# Substitutions in a minibinder against an NTF2 fold protein

The target was an NTF2 fold domain-containing protein from Burkholderiales. Its binding site comprised the strand at the end of the sequence shown, the preceding loop and a nearby patch of helix.

Target sequence: MEISNIVHSEKMAAELAEVYIANIYGQKAAERQKPYLVTQVDGYWQVIGGMHKRQLGGTFEIHIAKDDGSILQLIHSR

Starting minibinder, 85 residues: LDIDFSPVKDELPYEDLDEMARQLKEALGDDAEIVLVPESENIVTVYVRVKRENYTGHLRAVYLLDPETGIARLIDYAERIVRNQ

Structure prediction before any mutation:
């Protein structure tokens, strides 16, 4: 028996993205880009950070596998 | 992920770009590929590619040199980390 489809909701995808971004780029980067835009794509969740007028340092885009929550791709601009 | 692009600076003296490249090599390891490309008289692009067990990292950083001050300023930046499988 295998556990799959671990990331089965928009809410979970956003929460997991926050954890990844905070640990890779810092807590402030994760907080400053909220709210996140979450899109369901075949096989993964696409989560994109928002840009606000006080924000410096660019935005992220992360692809999170639906089955196991692993990072498939991560892009960050400045 | 064990891929650290933090040595890339938002601005620095133009002559220090080689030292920044050495700091990137130190942070990423001797197997990192780092290339500085003079696109024009006042534009240099830094490319980095580094491969790890599960992920490959890419960086493109574009610097514009101000000839009056000798300061290079970062005008475009993107990093991308992609799973190898």
């Amino acid at each position: 028996m295998e556990i799959s489809n671990i990331v089965h909701s928009e809410k979970m995808a956003a929460e997991l993205a926050e954890v990844y971004i905070a640990n890779i780029y810092g807590q402030k980067a994760a907080e400053r880009q909220k709210p996140y835009l979450v899109t369901q794509v075949d096989g993964y969740w696409q989560v994109i950070g928002g840009m606000h007028k006080r924000q410096l340092g660019g935005t992220f885009e992360i692809h999170i596998a639906k089955d196991d929550g692993s990072i498939l791709q991560l892009i960050h601009s400045r | 992920l064990d891929i650290d692009f933090s040595p890339v600076k938002d601005e620095l003296p133009y002559e220090d770009l080689d030292e920044m490249a050495r700091q990137l090599k130190e942070a990423l390891g001797d197997d990192a590929e780092i290339v500085l490309v003079p696109e024009s008289e006042n534009i240099v692009t830094v490319y980095v590619r580094v491969k790890r067990e599960n992920y490959t990292g890419h960086l493109r950083a574009v610097y514009l040199l101000d000839p009056e001050t000798g300061i290079a300023r970062l005008i475009d930046y993107a990093e991308r980390i992609v799973r190898n499988q």

The binder's fifth strand paired with the target strand: binder E79, I81 and R83 formed backbone hydrogen bonds with target H76, L74 and L72, respectively. All structures and outcomes here are model predictions, and experiments might show something different. Each step modified the current lead, meaning the best design so far, and was compared with it.

## Step 1: I81N + V82A

I81N + V82A was predicted to destabilize the complex severely and was discarded. Binder I81 had paired with the backbone of target L74, while V82 rested against target Q73. The variant could not be placed reliably. Asparagine and alanine favor strands less than the β-branched residues they replaced, so the pairing strand may have loosened.

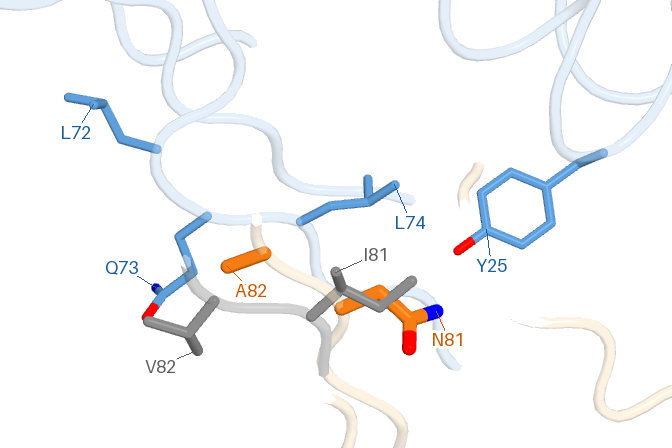
I81N + V82A overlaid on the earlier pose, with old side chains gray, new ones orange, and target Y25, L72, Q73 and L74 blue. These views use one predicted model apiece and draw its polar contacts as dashes; the discussion ignores those that don't recur across predictions.

## Step 2: E79F + R83Y

E79F + R83Y scored far below the starting design. Binder E79 had hydrogen-bonded to target Y25, and binder R83 to target S70. Phenylalanine cannot make the first bond, and tyrosine might miss the second. With no dependable model of the new complex, this step could not separate the two effects.

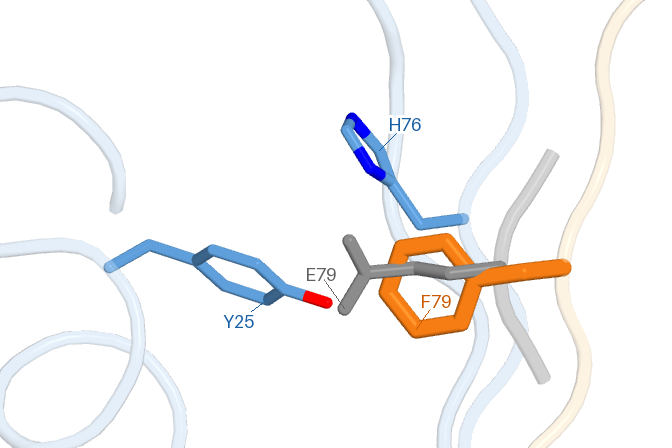
E79F beside target Y25 and H76.

## Step 3: R80F + R83L

The predicted effect of R80F + R83L was strongly negative, leaving the starting design as the current lead. Binder R80 had lain across target Q73 and I75, while R83 engaged target S70 and L72. Arginine offers a long stem for packing and a polar tip, and both replacements lacked the tip. That loss may have mattered, although the variant's binding mode was uncertain.

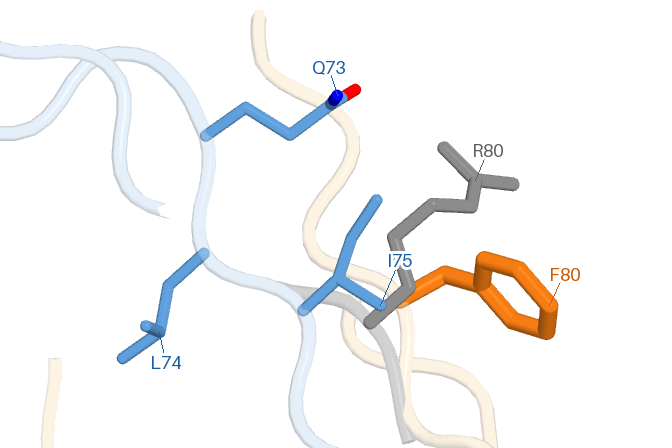
R80F superimposed on the earlier pose, near target Q73, L74 and I75.

## Step 4: P7G + E79F

P7G + E79F was expected to enhance affinity, and both substitutions entered the current lead. Binder F79 gave up the hydrogen bond to target Y25 but packed against target Y25, L74 and H76, with its backbone pairing intact. Binder L1 shifted from target I24 to L74, binder Y77 gained contact with target H76, and binder Y55 stopped packing against target I71.

Loop position 7 made no lasting target contact before or after. Either broader packing at 79 or a more flexible loop could have helped. The result also cast suspicion on R83Y in step 2.

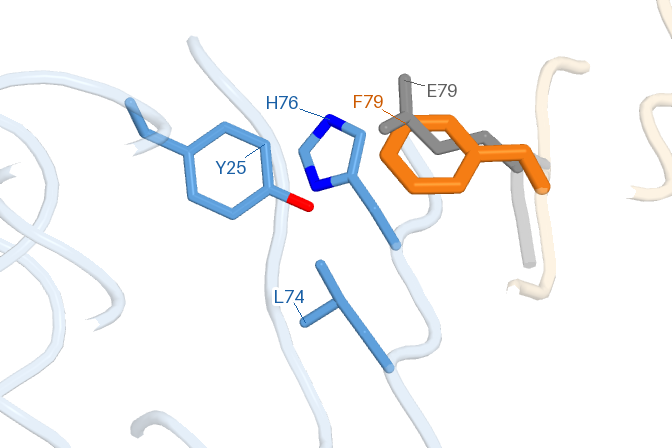
E79F among target Y25, L74 and H76.

## Step 5: L74I + Y77H

With L74I + Y77H, the design scored far below the current lead. Binder L74 had only grazed target R78, whereas binder Y77 had packed against target H76 and R78 and shared a backbone hydrogen bond with R78. Shrinking that ring seemed the likelier cause, but neither change was isolated and no reliable complex emerged.

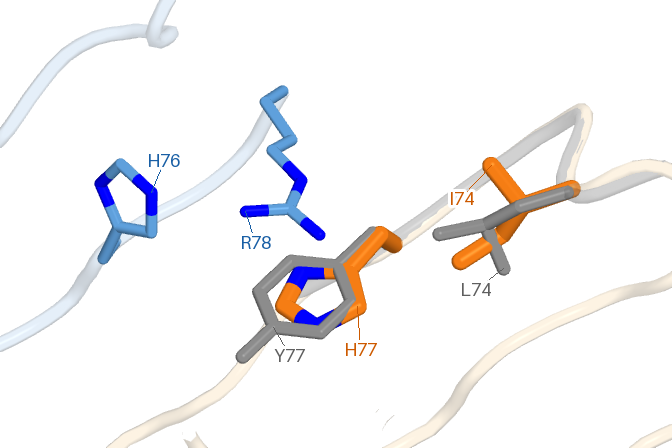
L74I + Y77H laid onto the earlier pose, with target H76 and R78.

## Step 6: E15D + I81V

E15D + I81V left predicted affinity essentially unchanged and was not carried forward. Binder position 15, in a loop, had no persistent target contact with either acid. Binder V81 preserved the backbone hydrogen bond to target L74, consistent with valine and isoleucine both suiting a strand.

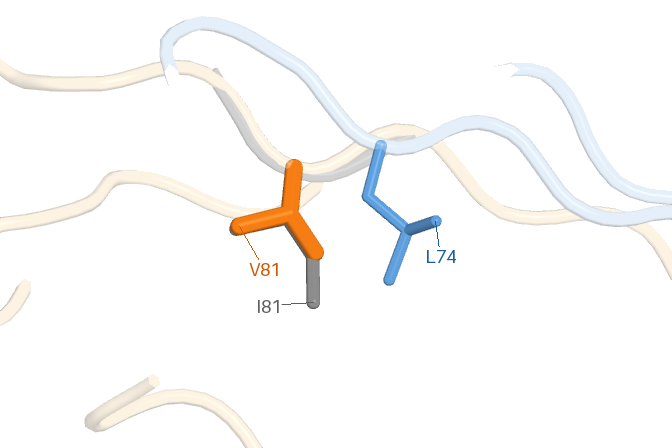
I81V opposite target L74.

## Step 7: Y77K + R80L

Y77K + R80L was expected to reduce affinity sharply. It removed the binder ring lying against target H76 and R78 and shortened the side chain spanning target Q73 and I75. Lysine might also have been repelled by target R78, though the new contacts could not be established.

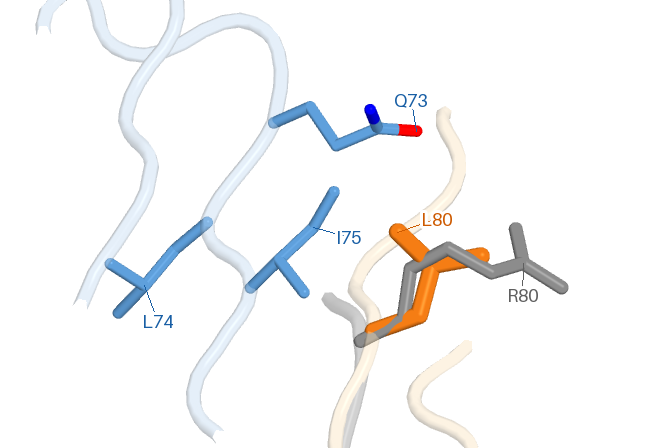
R80L overlaid on the earlier pose, beside target Q73, L74 and I75.

## Step 8: I81V + R83Y

For I81V + R83Y, the predicted effect was large and negative. Binder I81 and R83 had paired with target L74 and L72, but the variant had no convincing placement. Because I81V had been tolerated in step 6, R83Y was the probable cause. A rigid ring may be unable to reach target S70 while lying along L72 as arginine did.

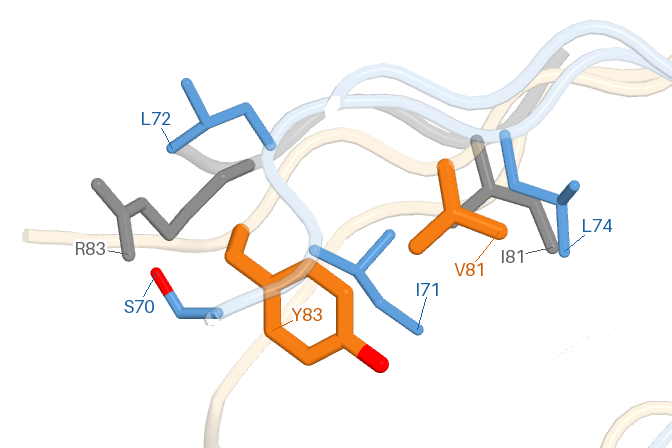
I81V + R83Y with target S70, I71, L72 and L74.

## Step 9: Y77W + R80V

Y77W + R80V was predicted to destabilize the complex greatly, and its binding geometry remained unresolved. Tryptophan may have been too bulky for tyrosine's place against target H76 and R78. Valine, although a good strand former, may have been too short to cover target Q73 and I75.

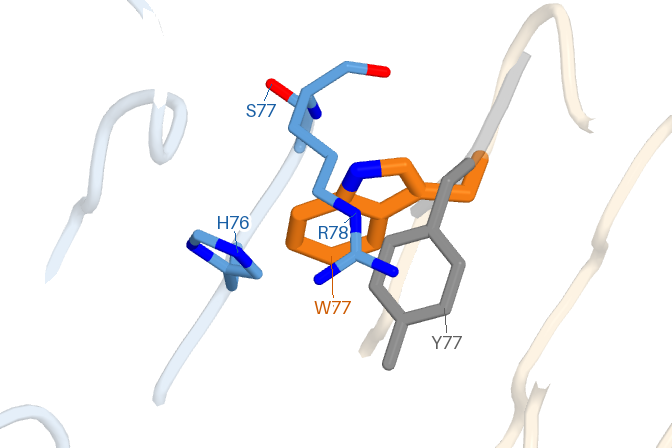
Y77W placed on the earlier pose, near target H76, S77 and R78.

## Step 10: L1D + R80M

L1D + R80M scored far below the current lead. Binder L1 had made a nonpolar contact with target L74, a surface poorly suited to charged aspartate. Methionine retained much of the reach of binder R80 toward target Q73 and I75, but not its charge. Either change could have contributed, and no trustworthy pose distinguished them.

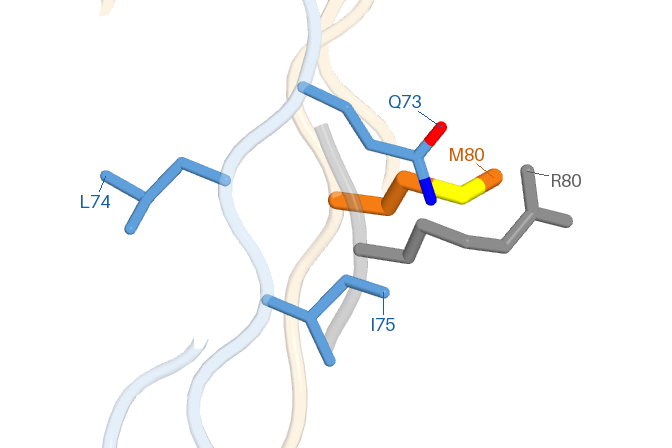
R80M next to target Q73, L74 and I75.

## Step 11: Y77H + F79W

Y77H + F79W was expected to reduce affinity and was set aside. Binder W79 kept the same target partners as phenylalanine: Y25, L74 and H76. Binder H77 retained its contacts with target R78 and added a hydrogen bond there, but no longer touched target H76. Binder R80 also lost contact with target Q73. The lost packing may have outweighed the new bond.

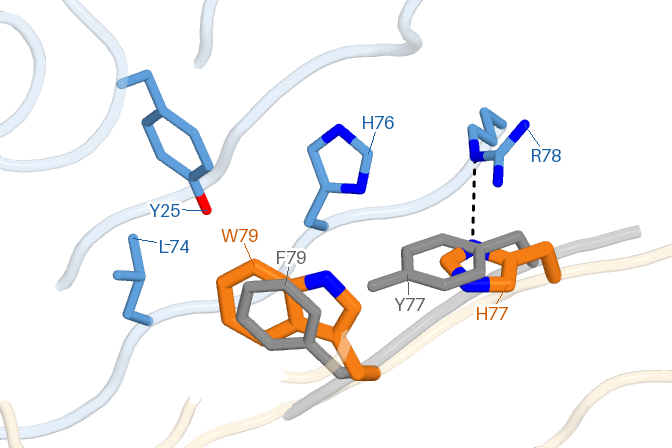
Y77H + F79W with target Y25, L74, H76 and R78.

## Step 12: R80M + R83F

R80M + R83F had a strongly negative predicted effect. Binder M80 still covered target Q73 and I75. Binder F83 kept its contacts with target L72 and added packing against I71, but lost the hydrogen bond to target S70.

Elsewhere, binder Y55 lost its hydrogen bond to the target I71 backbone, and binder L1 and Y77 parted from target L74 and H76, respectively. Local nonpolar packing apparently could not compensate for these wider losses.

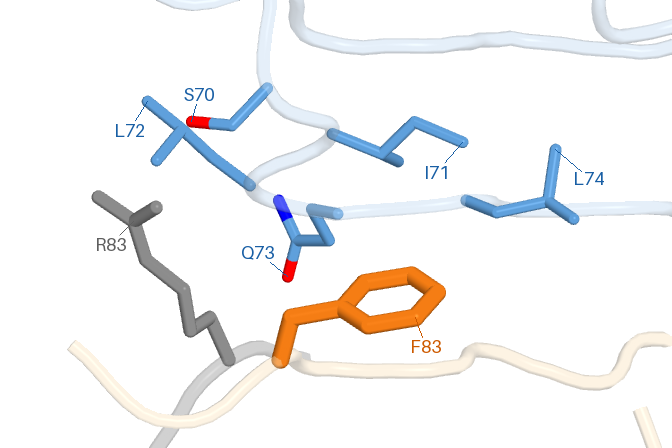
R83F alongside target S70, I71, L72, Q73 and L74.

## Step 13: L74V + A78V

L74V + A78V was predicted to stabilize the complex and became the current lead. Binder V74 gave up leucine's marginal contact with target R78, while binder V78 sat against target S77 as alanine had. Binder R80 gained a hydrogen bond to target Q73. Both valines lay in the fifth strand, so their preference for strand geometry may have steadied it, although their separate contributions were unknown.

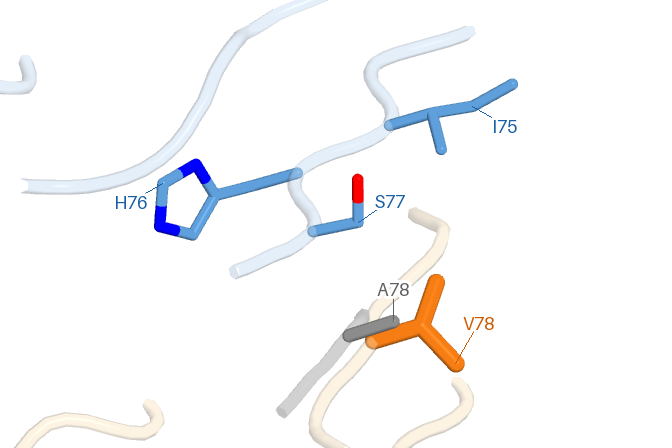
A78V beside target I75, H76 and S77.

## Step 14: V78T + R83I

V78T + R83I was expected to reduce affinity greatly, and the variant could not be positioned with confidence. Threonine kept valine's shape but added a hydroxyl near target S77. Isoleucine could not reproduce the side-chain hydrogen bond from binder R83 to target S70, a plausible cost given the earlier replacements there.

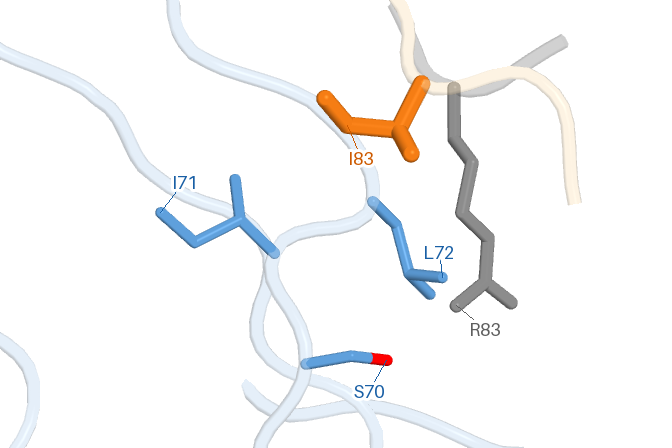
R83I near target S70, I71 and L72.

## Step 15: Y55M + I81L

Y55M + I81L scored far below the current lead. Binder Y55, on the fourth strand, had packed against target I71 and hydrogen-bonded to its backbone, while binder I81 paired with target L74. Methionine lacks the hydroxyl and leucine lacks β-branching. Either loss might explain why no credible complex was predicted.

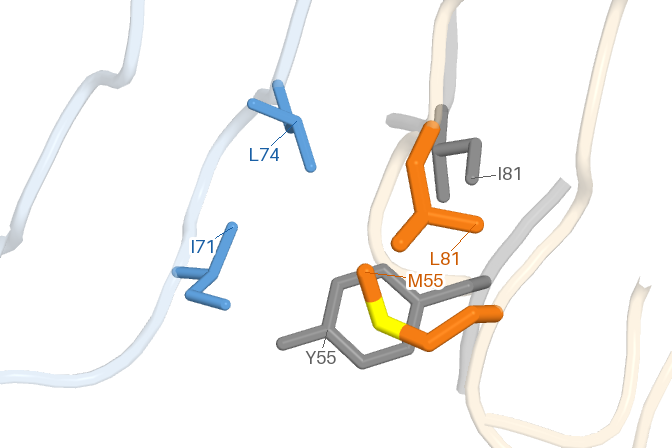
Y55M + I81L with target I71 and L74.

## Step 16: E15K + F79E

The predicted effect of E15K + F79E was positive, and both substitutions were kept. Binder F79 had by then been touching target L74 and H76, but not Y25. Restoring glutamate gave up the L74 contact and recovered both packing and a hydrogen bond with target Y25. Binder L1 returned from target L74 to I24, and binder Y77 lost contact with target H76.

Binder K15 made no consistent target contact, though its charge reversal could have acted indirectly. Since opposite changes at 79 had each accompanied an improvement, neither residue was shown to be superior.

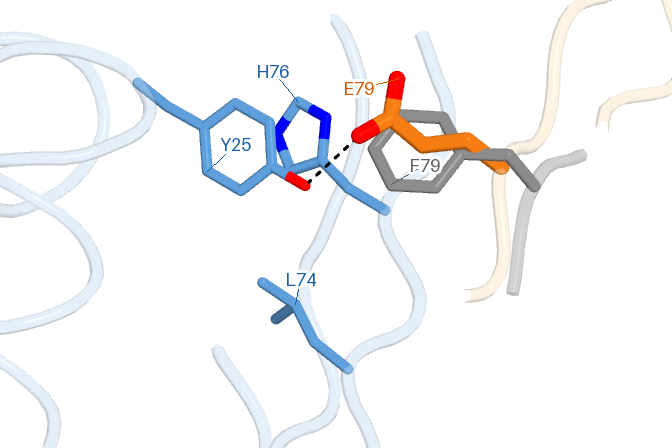
F79E among target Y25, L74 and H76.

## The resulting design

The best design came from step 16 and scored far above the start, with a confidently predicted interface. Its net substitutions were P7G + E15K + L74V + A78V.

Final sequence: LDIDFSGVKDELPYKDLDEMARQLKEALGDDAEIVLVPESENIVTVYVRVKRENYTGHLRAVYLLDPETGIARVIDYVERIVRNQ

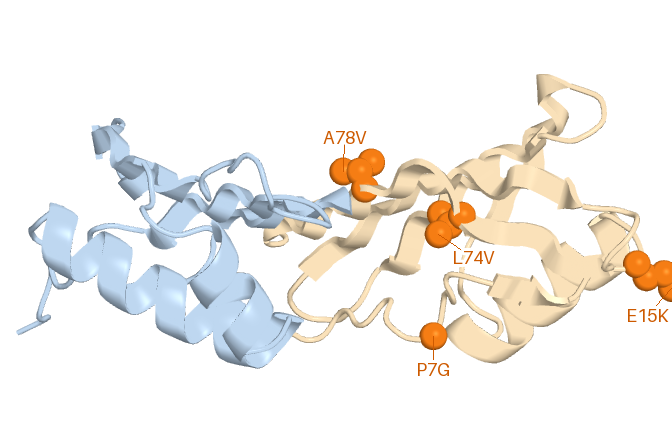
The whole final complex, with the target pale blue, the binder pale orange, and side chains differing from the start as orange spheres.

## What this target wants from a binder

The predictions favored a binder strand whose positions 77, 79, 81 and 83 paired with the backbone of target R78, H76, L74 and L72. β-branched residues suited this strand: valine at 74, 78 and 82, and isoleucine or valine at 81.

The favored side chains often combined packing with polar contacts. Binder R80 served target Q73 and I75, R83 served S70 and L72, and Y55 served I71. Binder Y77 lay against target R78, which also formed a salt bridge with binder D10, while binder L1 covered nonpolar target I24 and I71. Position 79 accepted glutamate or phenylalanine, with glutamate bonding to target Y25 in the best design.

The predictions argued against hydrophobic replacements for either arginine, replacing either of those tyrosines, aspartate at 1, and losing β-branching at 81 or 82. Because substitutions came in pairs, these preferences remain inferences, best supported by the repeated losses at binder positions 77, 80 and 83.